Side-chain recognition between a minibinder and cytochrome c oxidase assembly factor 6

The target was cytochrome c oxidase assembly factor 6 from budding yeast (Saccharomycetales). Its site was a helical surface on which a cluster of aromatic side chains was flanked by charged residues, many of them basic.

Target sequence: MGFFGLTKDSSSTTDTPEPPNRSQRELCWQSRDIYFQCLDKIEVVNPLDPKHSDKIKKNCSSQDIQFQKDCVASWVKYFKEKRPFDIKKERMLKEAEAQNAEIVQLNGLRK

Starting minibinder, 86 residues: NEENLSPEEKEYDKKLLYMFLFTLEYYIDNPIFNEEAGIKMVRIFGKRLPEHVRVALDYLAAKYEDDPETSRFLSILLKVVEEMMQ

A model of the two together, with the target as the first chain:
Amino acid sequence: MGFFGLTKDSSSTTDTPEPPNRSQRELCWQSRDIYFQCLDKIEVVNPLDPKHSDKIKKNCSSQDIQFQKDCVASWVKYFKEKRPFDIKKERMLKEAEAQNAEIVQLNGLRK
Amino acid sequence: NEENLSPEEKEYDKKLLYMFLFTLEYYIDNPIFNEEAGIKMVRIFGKRLPEHVRVALDYLAAKYEDDPETSRFLSILLKVVEEMMQ
């Protein structure tokens, strides 16, 4: 199973039974960010959507391979599944904050 | 949690979980957070999506490992979901 909160099952890896240390986690997050930056360039929000499979393979396969090597499988799945939600929510939050700031500024003018 | 959730029902549960996790991280970065509410939400999502909750909390605990108060709180949430998985 992986480092993060569980004892390691014999099927998770054969080479590294010990849990990932801090450097391994930071490498995982760096590789994730490089892969996601590649997805940003080709304008793919959901990397798990089969419609994008060929485009990702053509343009971002090396980054995806490195990401999967550097991170435990459960985190790879989690980050990929969460990406579309994070992008949508960040956009919604920015829109809501811009609207709220406009209302506050109008109230402050008291016109 | 329904036994044979449709793919759409599973996707809906994941959306709710990710909304909770996004909200949790937002409140960690801001001054006020309700520990009791966090535990309740972990119990709600841990009943239906325990592995997703655990994986997400493992990530957050690693992310905030240098913040002792946040790390302690996330450890409490992790214990809740781990107990539900036993």

In the starting model, binder helix 3 lay across target W29, W75 and Y78, the loop after it met target R22 and R25, and helix 1 covered the region around target F85. All structures and outcomes here were computed, with each verdict resting on a predicted interface and none on an experiment. Each mutant was made from, and compared with, the best design so far, called the current lead.

F22A shortened a helix 1 phenylalanine that rested on target F85, K89, E90 and L93. Predicted affinity was essentially unchanged, and the starting design remained the current lead. The alanine touched only K89, but in a shifted pose binder K15 reached target F85 and binder E25 paired with target K82. These contacts may have made up for the missing ring.

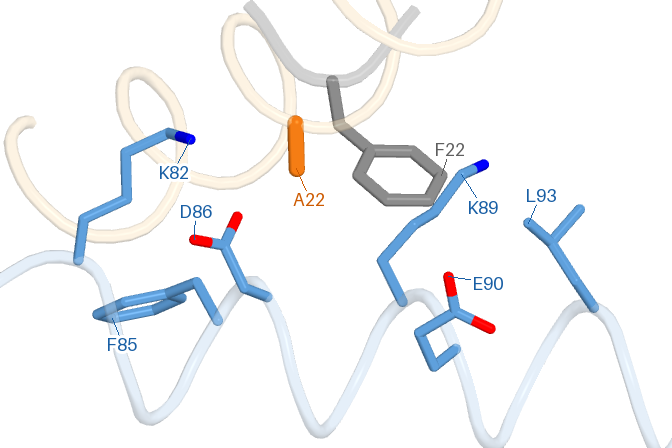
F22A near target F85, K89, E90 and L93, with the old side chain in gray, the new one in orange and target residues in blue. Here and below, any dashes link polar atoms that lie close in one sampled model; the description keeps to bonds found in a majority of the models.

E65D shortened a loop glutamate that lay against target R22 and formed salt bridges with R22 and R25. The calculation had no real preference, so E65 stayed. Aspartate kept both bridges without the packing, and as the pose moved, binder D58 gained a hydrogen bond to target W75. Charge appeared to matter more than reach.

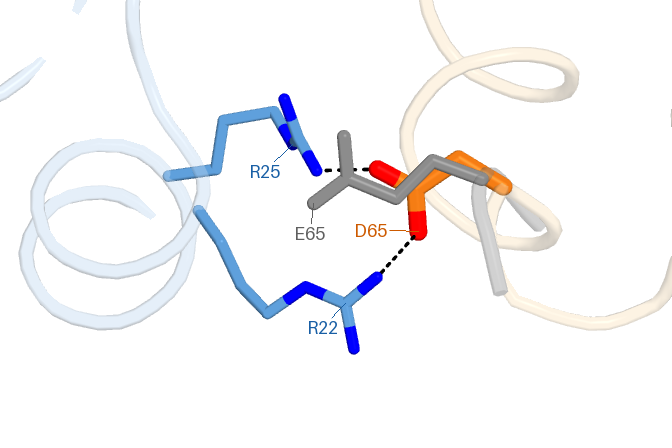
E65D beside target R22 and R25.

Y27I replaced a helix 1 tyrosine that had no consistent contact with the target. Predicted affinity was higher, and the mutant became the current lead. Isoleucine had no lasting contact either, but the pose changed. Binder L21 now packed against target Y78, K82 and F85, while binder Y18 gave up Y78, K82 and its hydrogen bond to E81. The benefit was probably indirect, arising from how helix 1 was seated.

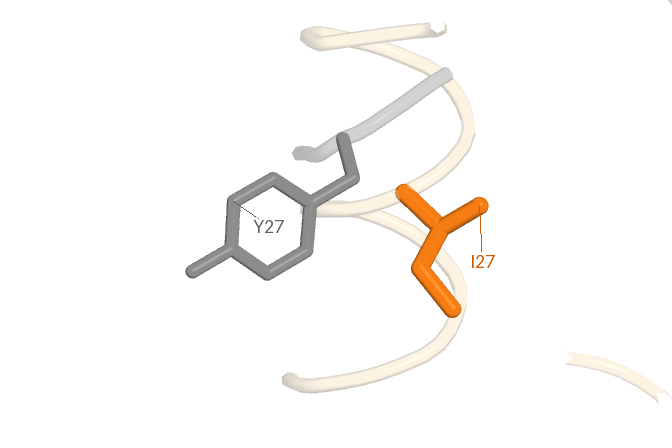
Y27I, with the old binder superimposed on the new pose and no target residue near enough to draw.

In helix 3, Y59E put an acid in place of a tyrosine nestled among target W29, W75, Y78 and F79. The calculation favored the mutation, which joined Y27I in the current lead. Glutamate formed a hydrogen bond with W29 and still lay against W75 and F79, while binder V55 gained contact with target W75 and binder K63 with target W29. A carboxylate can accept a hydrogen bond from the indole NH of tryptophan while the methylenes behind it touch nearby rings, which may explain the fit.

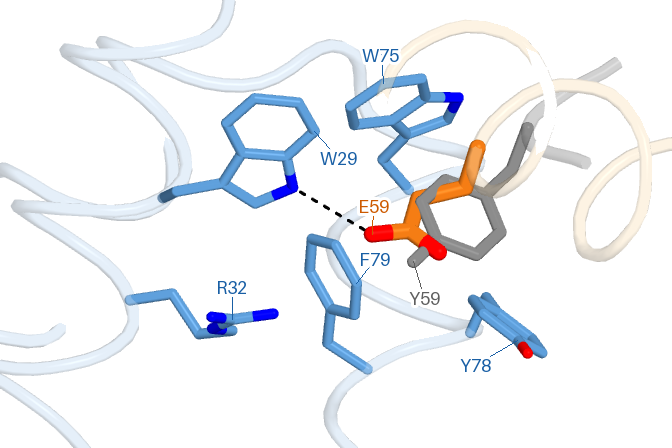
Y59E among target W29, R32, W75, Y78 and F79.

V55I added one carbon to a helix 3 valine that touched target S74, W75 and Y78. Predicted affinity was much lower, and valine was retained. Isoleucine reached the same three residues, but binder D58 lost its hydrogen bond to target W75 and binder E25 left target F85. The extra bulk may have disturbed the fit elsewhere.

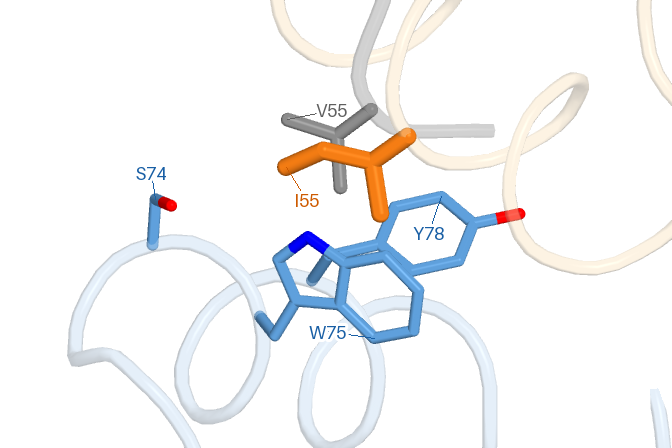
V55I against target S74, W75 and Y78.

V55L offered the same three target residues a leucine, which branches one carbon farther from the backbone. It was strongly disfavored by the calculation and set aside. The local contacts survived, but the pose moved. Although the gains included a salt bridge from binder E59 to target R32, binder L21 came off target Y78 and binder E25 off target F85. Since both larger residues fared poorly, size seemed a likelier cause than branching.

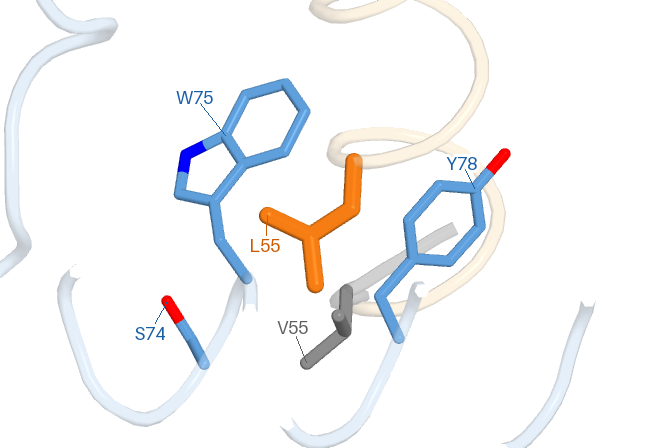
V55L against target S74, W75 and Y78.

A56V enlarged a helix 3 alanine that sat against target Y78. The calculation disfavored it heavily, and alanine stayed. No reliable pose emerged, so new contacts could not be read. There may have been room for only a methyl group beside the ring.

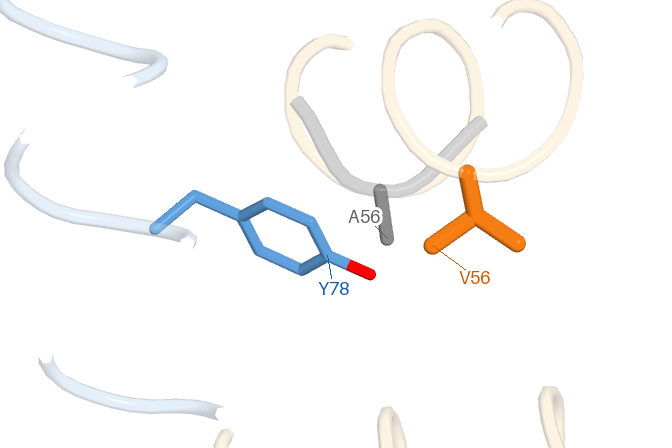
A56V next to target Y78.

A56F exchanged that methyl contact with target Y78 for an aromatic ring. Predicted affinity was far lower than for the current lead, and the binder could not be placed with confidence. Aromatic rings can stack, but a tight gap here would have left no space to do so.

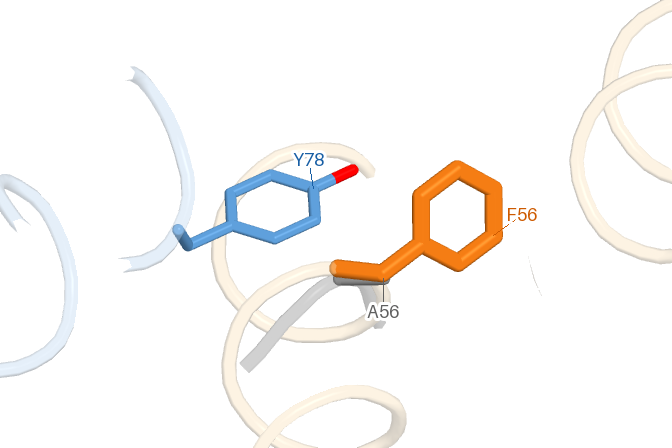
A56F next to target Y78, with the mutant overlaid on the earlier design's pose.

E65A removed the loop carboxylate that bridged target R22 and R25, along with the chain lying against R22. The mutant had much lower predicted affinity and was dropped. Its binding mode was uncertain, but the contrast with the tolerated aspartate suggested that the arginine pair needed a negative partner.

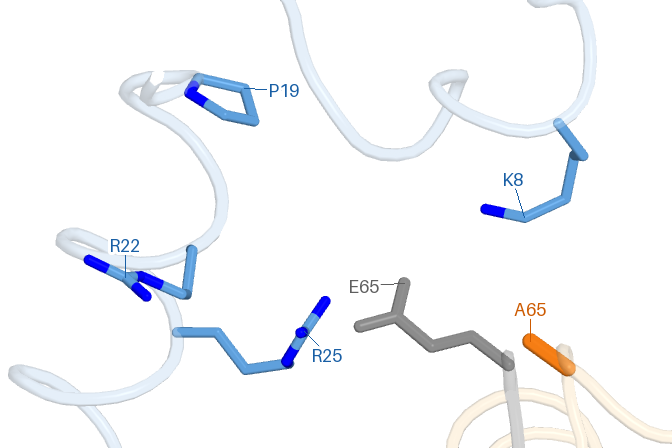
E65A with target K8, P19, R22 and R25.

P31Q changed a proline in the loop after helix 1 that made no persistent contact with the target. Predicted affinity came out higher, making Y27I+P31Q+Y59E the current lead. Glutamine found no steady partner either, yet binder Y18 gained a hydrogen bond to the backbone of target E81, and binder E59 reached target Y78. Releasing proline's backbone constraint may have let the helices settle, though the contacts did not establish this.

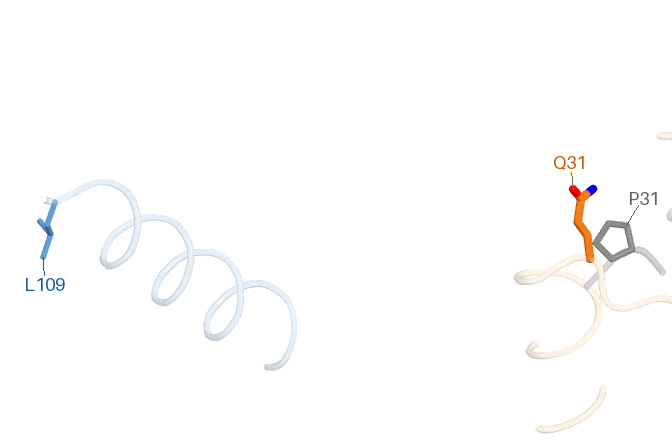
P31Q with target L109.

E25N shortened and neutralized a helix 1 glutamate that formed salt bridges with target K82 and K89, leaned on F85 and lay near the like-charged D86. The calculation strongly disfavored the change, so E25 was kept. Asparagine held no stable contact, and in the altered pose binder D58 and A62 lost target W75, and binder K63 lost target W29. The two bridges and the packing apparently outweighed any repulsion from D86.

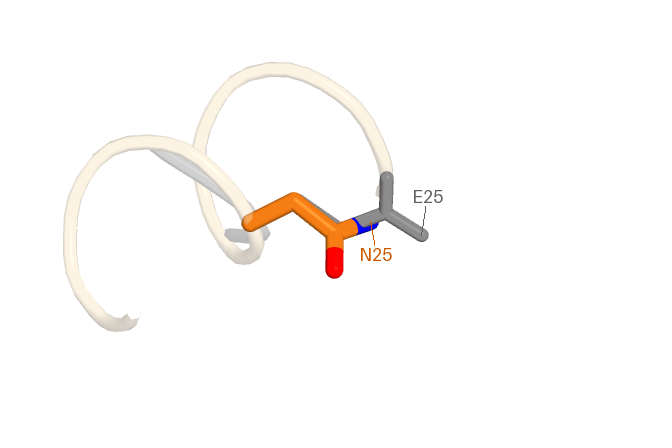
E25N, with the old binder superimposed on the new pose and no target residue within drawing range.

E59L substituted a hydrocarbon for the glutamate that hydrogen-bonded to target W29 and touched W75, Y78 and F79. Predicted affinity was sharply lower, and the current lead stood. Leucine preserved all three packing contacts but lost the bond to W29. Together with the result for tyrosine, this pointed to that hydrogen bond as glutamate's advantage, even in such aromatic surroundings.

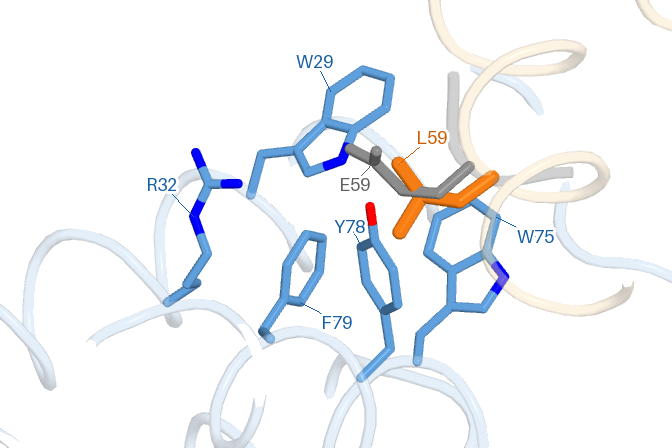
E59L among target W29, R32, W75, Y78 and F79.

A56R placed a long, positive side chain where alanine met target Y78. It was disfavored by a wide margin in the calculation and gave no dependable pose. Repulsion from target K82 was possible, but crowding would account for valine, phenylalanine and arginine alike.

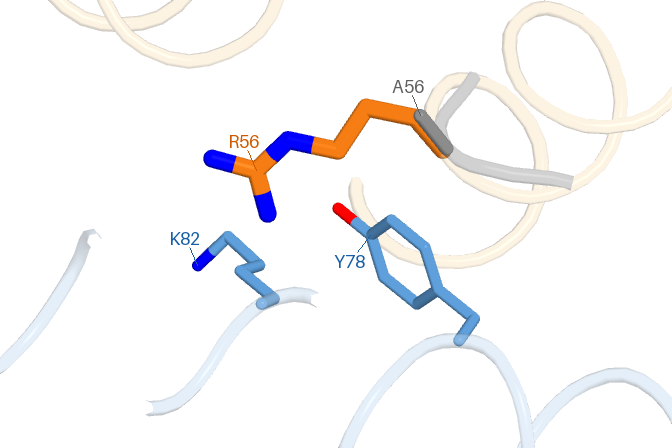
A56R near target Y78 and K82, with the mutant overlaid on the earlier design's pose.

E35S altered a helix 2 glutamate that had no regular partner on the target. Predicted affinity stayed about level, and the mutation was not carried forward. Serine likewise made no steady contact, as expected for a position outside the interface.

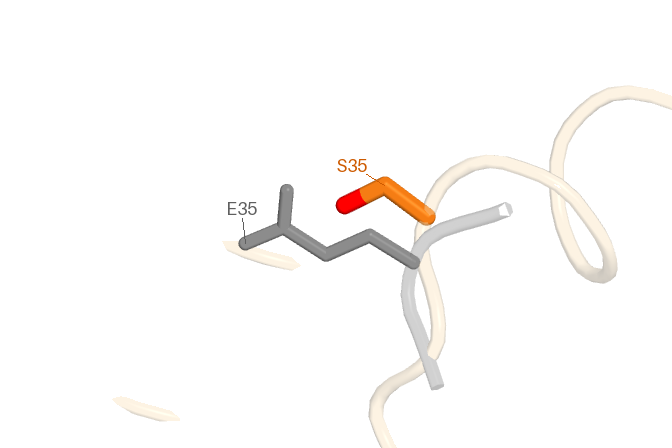
E35S, with no target residue close enough to show.

A62E introduced an acid at a helix 3 alanine tucked against target R25, W29 and W75. The result was a far lower predicted affinity, and alanine remained. The modelled complex was too uncertain to interpret. Any attraction to R25 was perhaps outweighed by the cost of fitting a larger group beside two tryptophans.

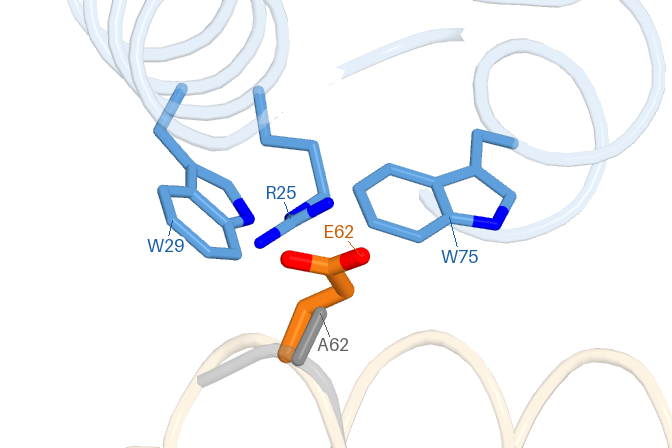
A62E near target R25, W29 and W75, with the mutant overlaid on the earlier design's pose.

A62Q put a neutral amide in the same niche among target R25, W29 and W75. The calculation strongly disfavored it, leaving the current lead in place. Glutamine hydrogen-bonded to R25 and packed against R25 and W75, but no longer touched W29, and binder E59 lost target Y78. With acid and amide both disfavored, bulk was the likely problem.

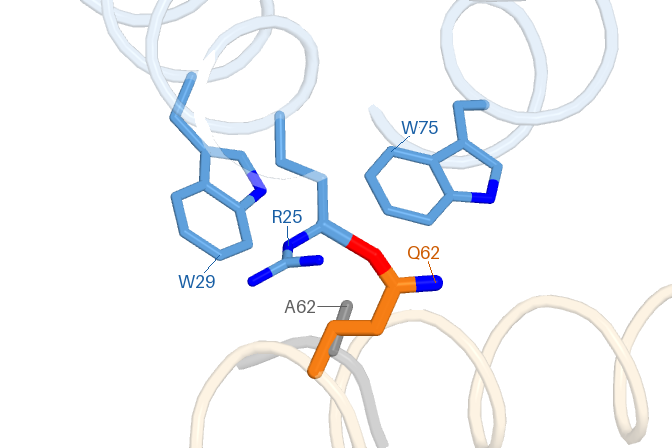
A62Q near target R25, W29 and W75.

E65P replaced the loop glutamate paired with target R22 and R25 by proline. Predicted affinity was much lower, and no trustworthy pose was found. Proline may have strained the loop, but loss of charge was the simpler reading, since it also fitted alanine and aspartate.

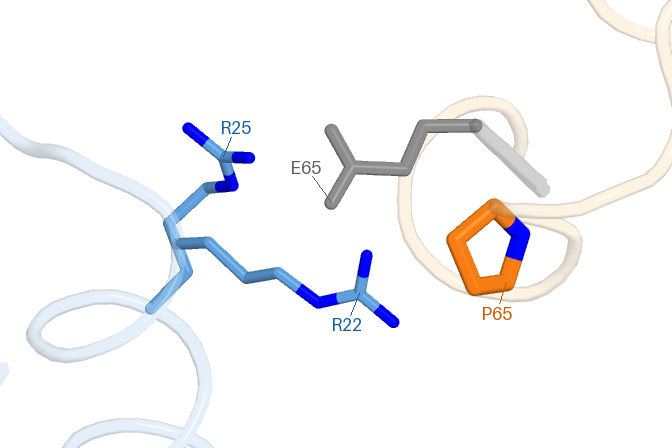
E65P beside target R22 and R25, with the mutant overlaid on the earlier design's pose.

The best design overall was Y27I+P31Q+Y59E, which had a confidently modelled interface and much higher predicted affinity than the starting binder.

Final sequence: NEENLSPEEKEYDKKLLYMFLFTLEYIIDNQIFNEEAGIKMVRIFGKRLPEHVRVALDELAAKYEDDPETSRFLSILLKVVEEMMQ

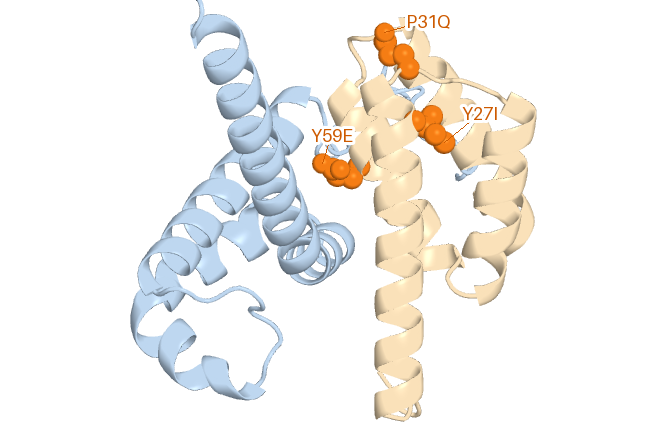
The whole final complex, with the target in pale blue, the binder in pale orange and the side chains of Y27I+P31Q+Y59E as orange spheres.

Against this target, the predictions favored small side chains where binder helix 3 met the aromatic cluster: valine at 55 and alanine at 56 and 62. They also favored well-placed acids, with binder E59 hydrogen-bonding to target W29, binder E25 bridging target K82 and K89, and glutamate or aspartate at 65 facing target R22 and R25. On helix 1, binder Y18, L21 and F22 covered target F85, although the F22 ring had been dispensable in the starting design. Isoleucine at 27 and glutamine at 31 were preferred without steady contacts of their own. The changes to avoid, by the same predictions, were added bulk at 55, 56 or 62 and loss of the carboxylate at 25, 59 or 65.